Designing an antibody Fv against a DUF2922 protein

The target is a DUF2922 domain-containing protein from Apilactobacillus: MKKLELTFKSENGKNKNLGFNYVEGDLTADKVMPAMQRLAELNLFRDKDGSLYQEPVAAKIVDTTNQVLFDKRIKTNTSAK

The starting antibody Fv is: VH: QVQLQESGPGLVKPSETLSLTCTVSGFSISNNLWHWVRQAPGKGLEWLGVIFPEGLTNYNTPFTSRLTISVDTSKNQFSLKLSSVTAADTAVYYCARSGQGYFDHWGQGTLVTVSS VL: EIVLTQSPDFQSVTPKEKVTITCRASQSVSSYLHWYQQKPDQSPKLLIKHADELVSGIPSRFSGSGSGTDFTLTINSLEAEDAATYYCQQSEDLQLTFGQGTKLEIK

Backbone model:
């Protein structure tokens, strides 16, 4: 499962992360940086200490892979809650 | 005055795709974040997903394989498609705006019933 | 996933009483916790944003407090029109979540 994690510098100088839990396709800096710059320009996220996503500083793809050795809970062709 | 209005079929057959549109008036859809939230009869609010101005989406984890949110800027609309529906997907569906992390504008909601 | 757990699930209340509803987050949400009121057959209505900021037009008998994991919505001197279901919602991350709701009914 790939996750895109964007890091911004907030107005008060702290790092603030913005995560996307499900990302398909290939993402590159050329695609991600303009989206981050647009979000910063819109300045939609603020609290009492100022803008949260003021300056883009980093973007990374986190790709987590599990190697399941066994799991007795797994059922095939059967609905689960 | 920002207004959101859901539209779409109120009845969907099991295994088919639920499809809704939210029409936004009084505000450019390109300038905020747009969400779908649902509420099964007698139950609580369940966040489904968000679409960003640049078209990036983030979905509630259980829905990632069935949910698509998209935007049509020329019509100032965004939409929901939920595939492979079951009776558990019967709910009132709301569209909403969250420019500052909280939902400051909501549509009136539309009931979608999944039944044969 | 950040789970929000409200208490109580249900409360029968008398007008003029002080009512307290709590919301506990499974991990810190800082101050990014918001409160909504929902009356039957209506859309939710924002009451409190960022834990303690009263929304314009909301009666001053409503207040919010808390930070981190423990949050409280208070209604000082309950009125009959406050019978509704109340939800907390966090925006610390973009997997937005709601609490399960607290239903207030008038005795």
């Amino acid at each position: 499962m790939k996750k895109l994690e964007l890091t911004f510098k907030s107005e008060n100088g702290k790092n603030k992360n913005l995560g996307f839990n499900y990302v398909e396709g290939d993402l590159t800096a050329d695609k991600v940086m303009p989206a981050m710059q647009r979000l910063a320009e819109l300045n939609l996220f603020r609290d009492k200490d100022g803008s949260l996503y003021q300056e883009p500083v980093a973007a990374k793809i986190v790709d987590t892979t599990n190697q399941v050795l066994f799991d007795k809970r797994i059922k095939t062709n059967t609905s689960a809650k | 005055q920002v207004q959101l209005q859901e539209s779409g079929p109120g009845l969907v057959k099991p295994s088919e795709t639920l499809s809704l549109t939210c029409t936004v008036s009084g505000f450019s859809i390109s300038n905020n974040l747009w969400h779908w939230v649902r509420q099964a009869p007698g139950k609580g609010l369940e966040w489904l997903g968000v679409i960003f101005p640049e078209g990036l989406t983030n979905y509630n984890t259980p829905f990632t394989s069935r949910l698509t949110i998209s935007v049509d800027t020329s019509k100032n609309q965004f939409s929901l498609k939920l595939s492979s529906v079951t009776a558990a997907d019967t709910a009132v569906y709301y569209c909403a705006r969250s420019g500052q992390g909280y939902f400051d504008h909501w549509g009136q909601g539309t009931l979608v019933t999944v039944s044969s | 996933e950040i789970v929000l757990t409200q208490s109580p699930d249900f409360q029968s209340v008398t007008p003029k009483e002080k009512v307290t509803i709590t919301c506990r987050a499974s991990q810190s949400v800082s101050s990014y916790l918001h409160w909504y009121q929902q009356k039957p057959d209506q859309s939710p209505k924002l009451l409190i944003k960022h834990a303690d900021e009263l929304v314009s037009g909301i009666p001053s008998r409503f207040s919010g407090s808390g930070s981190g994991t423990d949050f409280t919505l208070t209604i000082n001197s309950l009125e009959a029109e406050d019978a509704a279901t109340y939800y907390c919602q966090q925006s610390e991350d973009l997997q937005l979540t709601f609490g399960q709701g607290t239903k207030l009914e008038i005795k």

The site combines hydrophobic target residues, including Phe20, Leu39, Leu44 and Phe45, with polar ones such as Asn21, Arg38 and Asp47. Binder residues carry H: (heavy) or L: (light), target residues have no prefix, and numbering is sequential along each chain. All structures and outcomes here are computed, not measured.

1. Problem: What follows from isoleucine in place of both H:Phe52 and H:Thr57, tyrosine in place of H:Asn58 and glutamate in place of L:His50? H:Phe52 lies against Phe20 and Leu39, H:Thr57 grazes Phe20, and the other two hydrogen-bond to the backbones of Asn21 and Arg46, respectively. Solution: Predicted binding is greatly reduced, and the starting design remains the current lead. No reliable pose emerges, and no single edit can be blamed.

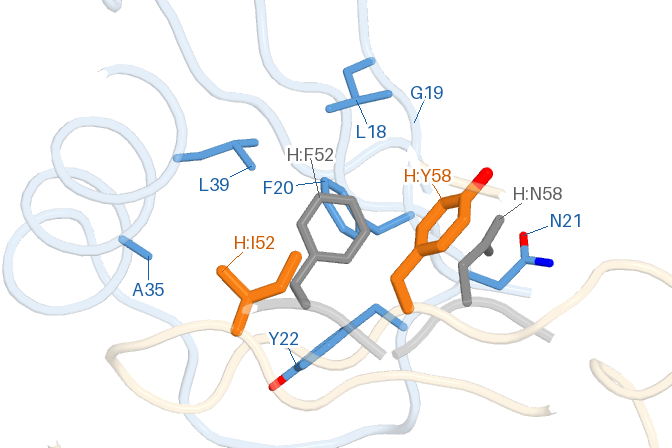
Tyrosine at H:58 and isoleucine at H:52 are shown near Phe20, Asn21 and Leu39, with old side chains gray, new ones orange and target residues blue. Dashes in these pictures mark polar contacts in a single prediction; the text follows the consensus of the predictions, so the two can differ.

2. Problem: H:Gly101 only brushes Phe45. What does asparagine in its place do? Solution: The edit is expected to help and is carried forward. Asparagine rests against Phe45, though the benefit may come simply from replacing a flexible glycine and steadying the loop.

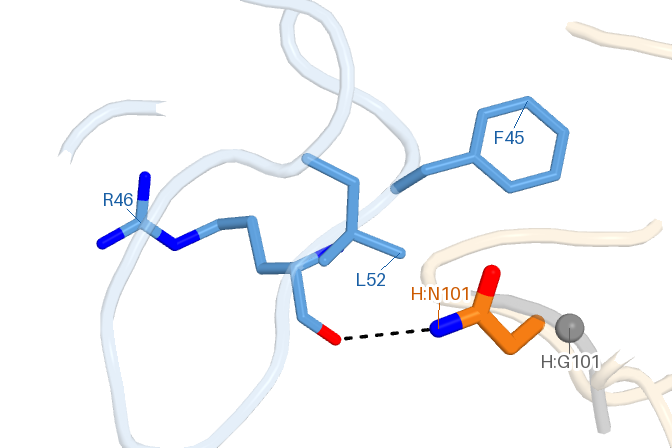
Asparagine replaces H:Gly101 near Phe45 and Arg46.

3. Problem: How does aspartate fare in place of H:Thr57, which grazes Phe20? Solution: It is predicted to impair binding and is dropped. Its backbone hydrogen-bonds to Asn21, while H:Asn58 loses its own bond there. L:Asp52 gains a salt bridge to Lys48, but a charge beside hydrophobic Phe20 may cost more.

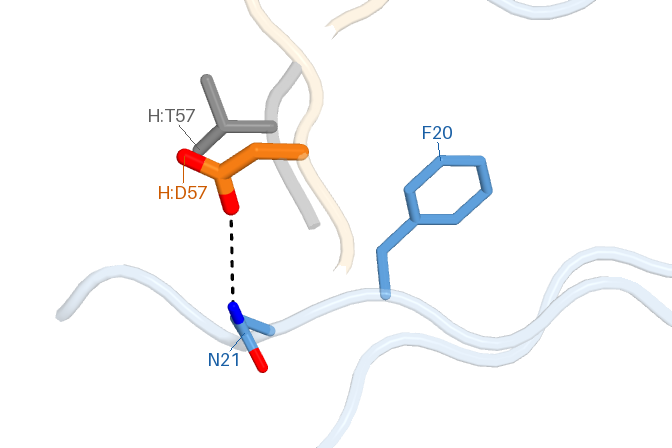
Aspartate replaces H:Thr57 near Phe20 and Asn21.

4. Problem: What about aspartate in place of H:Glu54, serine in place of H:Asn58, glutamate in place of H:Gln100 and leucine in place of L:Tyr32? H:Glu54 touches Ala35 and Arg38, and the others hydrogen-bond to Asn21, Leu44 and Asp47, respectively. Solution: This candidate is expected to hurt and is set aside. The Leu44 backbone bond survives, but the contacts these positions made with Arg38, Asn21 and Asp47 vanish, losses that probably add up.

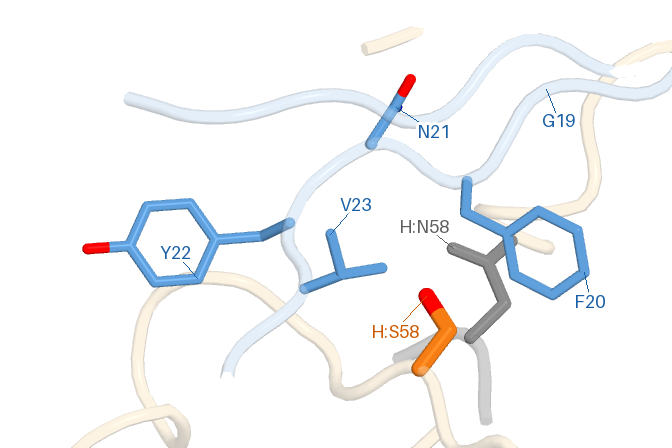
Serine replaces H:Asn58 near Phe20 and Asn21.

5. Problem: H:Asn58 touches Phe20 and hydrogen-bonds to the Asn21 backbone. What happens with threonine in its place? Solution: Predicted binding is essentially unchanged, so asparagine stays. Threonine, also small and polar, reproduces both contacts.

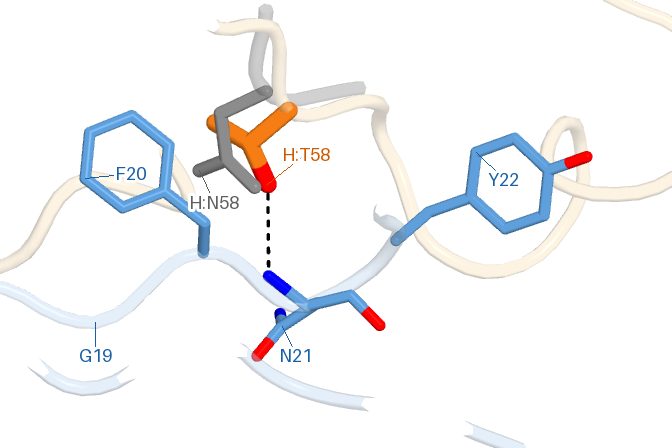
Threonine replaces H:Asn58 near Phe20 and Asn21.

6. Problem: What does tyrosine do in place of H:Phe52, which now meets Leu18, Phe20 and Leu39? Solution: The edit is expected to make little difference and is not kept. The ring holds those contacts and adds Phe45, while L:Leu94 loses Phe20, so gains and losses may cancel.

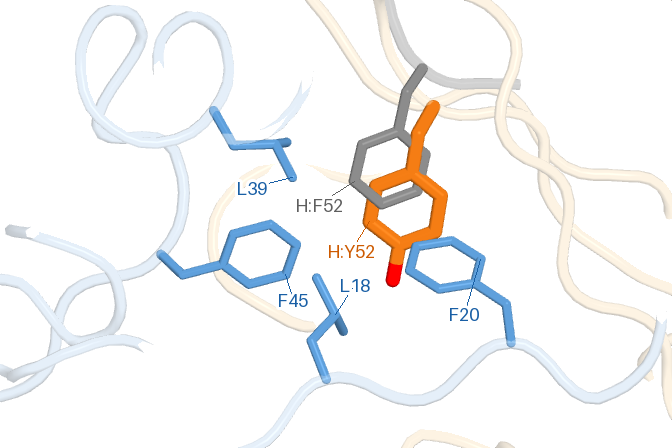
Tyrosine replaces H:Phe52 among Leu18, Phe20, Leu39 and Phe45.

7. Problem: And histidine in place of H:Phe52, facing the same three residues? Solution: It is predicted to impair binding severely and is discarded. No dependable pose is found, but this smaller, polar ring plausibly suits the hydrophobic patch poorly.

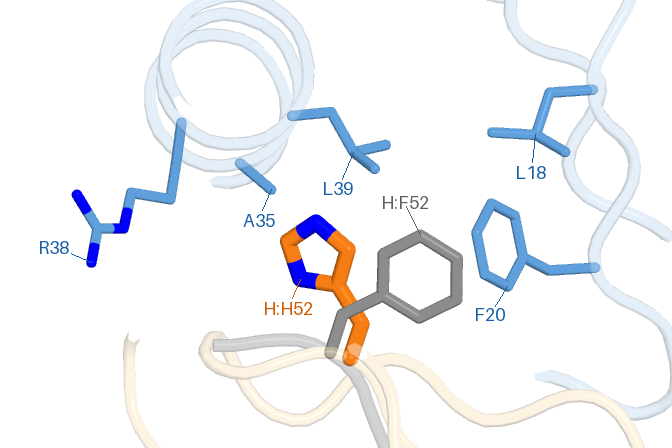
Histidine replaces H:Phe52 near Leu18, Phe20 and Leu39.

8. Problem: H:Leu56 sits against Phe20 and Ala35. What comes of valine in its place? Solution: Predicted binding is sharply reduced, so leucine stays. The complex cannot be modelled with confidence; perhaps the shorter valine fails to reach these partners.

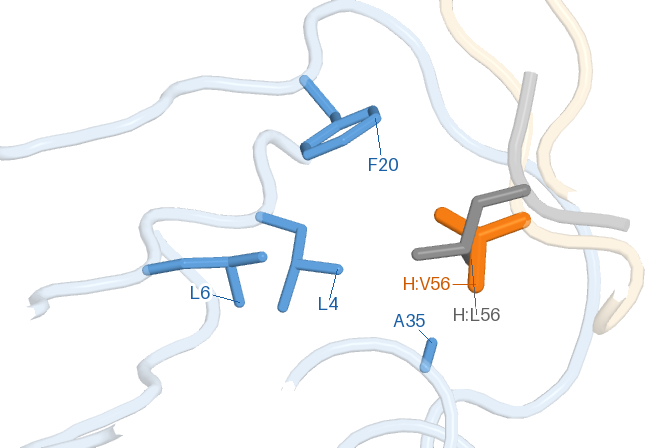
Valine replaces H:Leu56 near Phe20 and Ala35.

9. Problem: What is the effect of phenylalanine in place of L:Tyr32, which leans on Asp47 and hydrogen-bonds to it? Solution: Predicted binding is about the same, and tyrosine remains. The ring still meets Asp47 without the bond, suggesting that the hydroxyl is dispensable, although a new bond from H:Thr61 to Asn21 may compensate.

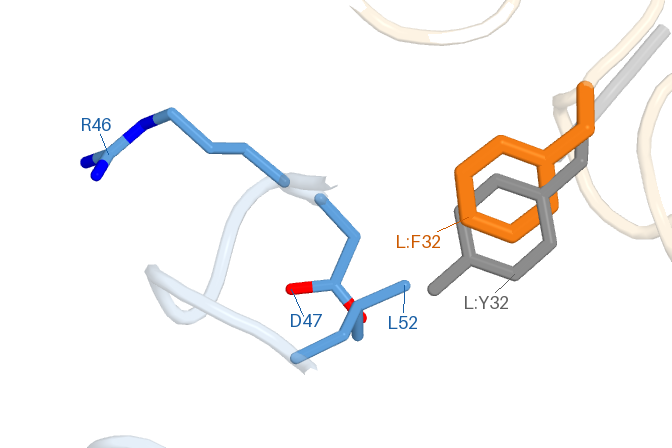
Phenylalanine replaces L:Tyr32 near the target's Asp47 and Leu52.

10. Problem: H:Asn101 rests against Phe45. How does serine fare in its place? Solution: Little change in binding is predicted, and asparagine is retained. Serine hardly reaches Phe45, so that contact seems not to explain the advantage over glycine.

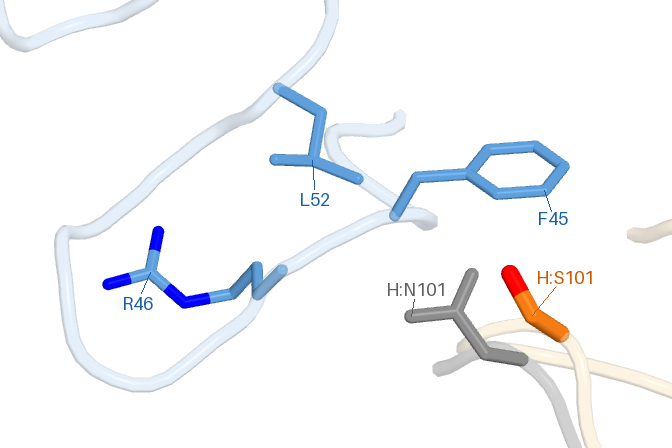
Serine replaces H:Asn101 near Phe45 and Arg46.

11. Problem: What follows from leucine in place of both H:Phe52 and L:Tyr32, proline in place of H:Thr57 and threonine in place of H:Asn58? The three heavy-chain residues gather around Phe20, while L:Tyr32 holds Asp47. Solution: The combination is predicted to impair binding, and the current lead stands. H:Leu52 and H:Pro57 make no lasting contact, H:Thr58 lacks the Asn21 bond, and L:Leu32 meets the target's Leu52 instead of Asp47. Thinner coverage of the hydrophobic patch may outweigh polar contacts gained elsewhere.

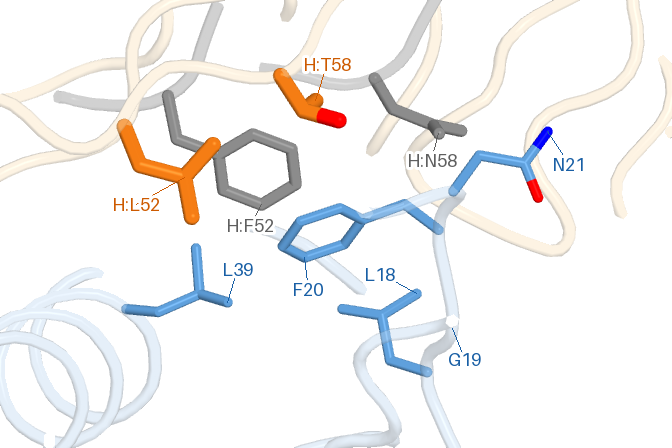
Threonine at H:58 and leucine at H:52 appear near Phe20, Asn21 and Leu39.

12. Problem: What about aspartate in place of H:Asn31, leucine in place of H:Phe52, phenylalanine in place of H:Leu56 and isoleucine in place of H:Thr57? H:Asn31 hydrogen-bonds to Arg38 and touches Leu42; the others border Phe20, with H:Leu56 also meeting Ala35. Solution: Predicted binding is improved, and this candidate becomes the current lead. H:Asp31 and the unedited H:Glu54 form salt bridges with Arg38, and H:Leu52 touches Phe20 and Phe45. H:Phe56 spans Leu4, Leu6, Phe20, Ala35 and Leu39, while H:Ile57 lies against Tyr22 and pairs with its backbone. Broader hydrophobic contact and charge pairing probably contribute, but their shares cannot be separated here.

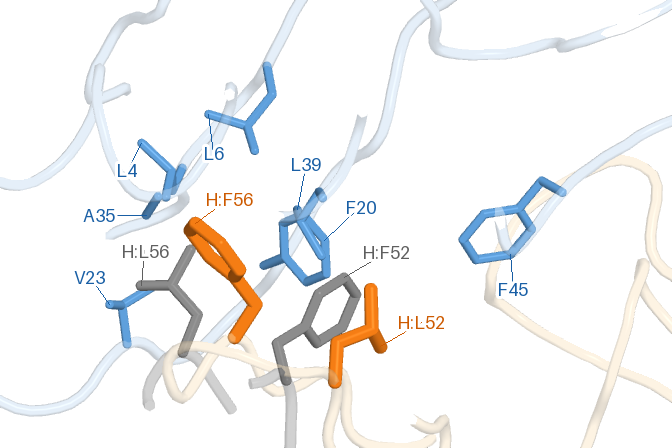
Phenylalanine at H:56 and leucine at H:52 appear among Leu4, Leu6, Phe20, Leu39 and Phe45.

13. Problem: What results from glutamine in place of H:Ser30, phenylalanine in place of H:Glu54, isoleucine in place of H:Phe56 and glutamate in place of L:His50? H:Ser30 grazes Arg38, H:Glu54 pairs with it, H:Phe56 covers the patch around Phe20, and L:His50 brushes Arg46. Solution: These edits are expected to hurt badly and are dropped. No trustworthy pose shows why, though losing a salt bridge and a large, well-seated ring could both matter.

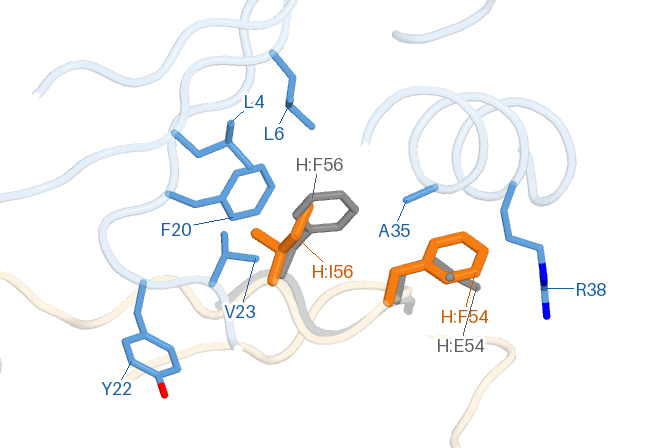
Isoleucine at H:56 and phenylalanine at H:54 are overlaid on the earlier design's pose near Phe20, Ala35 and Arg38.

14. Problem: H:Asn58 still meets Phe20 and the Asn21 backbone. With its neighbors changed, what does threonine in its place do? Solution: Predicted binding is again roughly unchanged, and asparagine stays. Threonine keeps Phe20 and bonds to the Gly19 backbone instead, apparently an even trade.

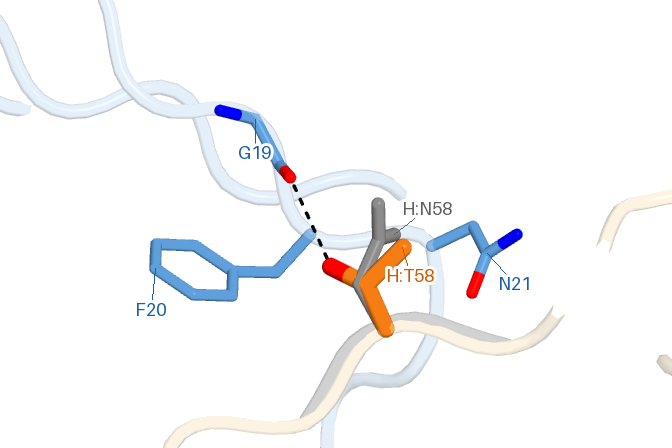
Threonine replaces H:Asn58 near Gly19, Phe20 and Asn21.

15. Problem: What happens with phenylalanine in place of H:Gly99, which scarcely reaches Leu44? Solution: It is predicted to improve binding and joins the current lead. The new residue settles against Leu44, probably covering hydrophobic surface that glycine leaves open.

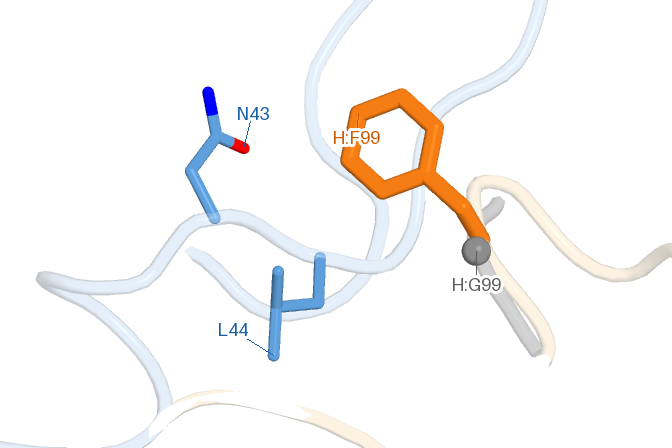
Phenylalanine replaces H:Gly99 near Asn43 and Leu44.

16. Problem: H:Ile57 lies against Tyr22. What does threonine in its place do? Solution: Predicted binding is greatly reduced, so isoleucine stays. Threonine only skims Phe20 and Tyr22; meanwhile H:Leu52 loses Phe45, H:Pro53 loses Leu44 and H:Phe56 loses Leu6. In this setting, isoleucine seems to help seat the whole CDR-H2 loop.

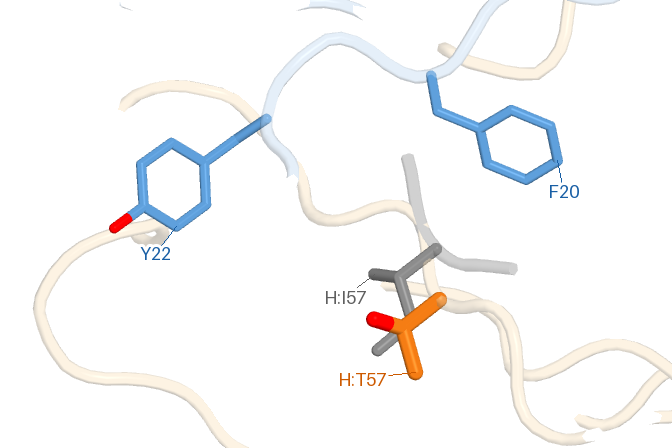
Threonine replaces H:Ile57 near Phe20 and Tyr22.

The best design overall is candidate 15, carrying H:Asp31, H:Leu52, H:Phe56, H:Ile57, H:Phe99 and H:Asn101. Its predicted binding is far better than that of the start, and its interface is modelled with moderate confidence.

Its sequence is: VH: QVQLQESGPGLVKPSETLSLTCTVSGFSISDNLWHWVRQAPGKGLEWLGVILPEGFINYNTPFTSRLTISVDTSKNQFSLKLSSVTAADTAVYYCARSFQNYFDHWGQGTLVTVSS VL: EIVLTQSPDFQSVTPKEKVTITCRASQSVSSYLHWYQQKPDQSPKLLIKHADELVSGIPSRFSGSGSGTDFTLTINSLEAEDAATYYCQQSEDLQLTFGQGTKLEIK

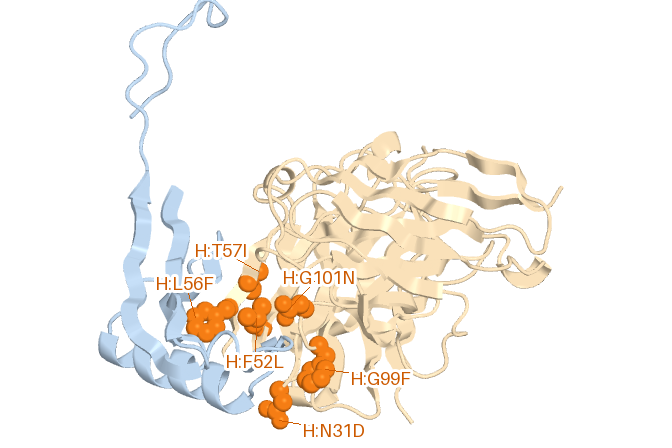
The whole final complex shows the target in pale blue, the binder in pale orange and side chains differing from the start as orange spheres.

What does this target want from a binder? The predictions favor a hydrophobic CDR-H2, with phenylalanine at H:56 reaching across Leu4, Leu6, Phe20, Ala35 and Leu39, and isoleucine at H:57 against Tyr22. H:52 accepts phenylalanine or tyrosine in the earlier setting, and leucine alongside H:Phe56 and H:Ile57. In CDR-H3, they favor phenylalanine at H:99 over Leu44, and asparagine or serine rather than glycine at H:101.

Around that center, the favored designs offer acidic H:31 and H:54 to Arg38, asparagine or threonine at H:58 to the backbone around Phe20, and an aromatic L:32 to Asp47, although the acidic residues are never tested alone. The predictions disfavor histidine at H:52, valine at H:56, aspartate at H:57, and a return to threonine at H:57 once the loop is remodelled.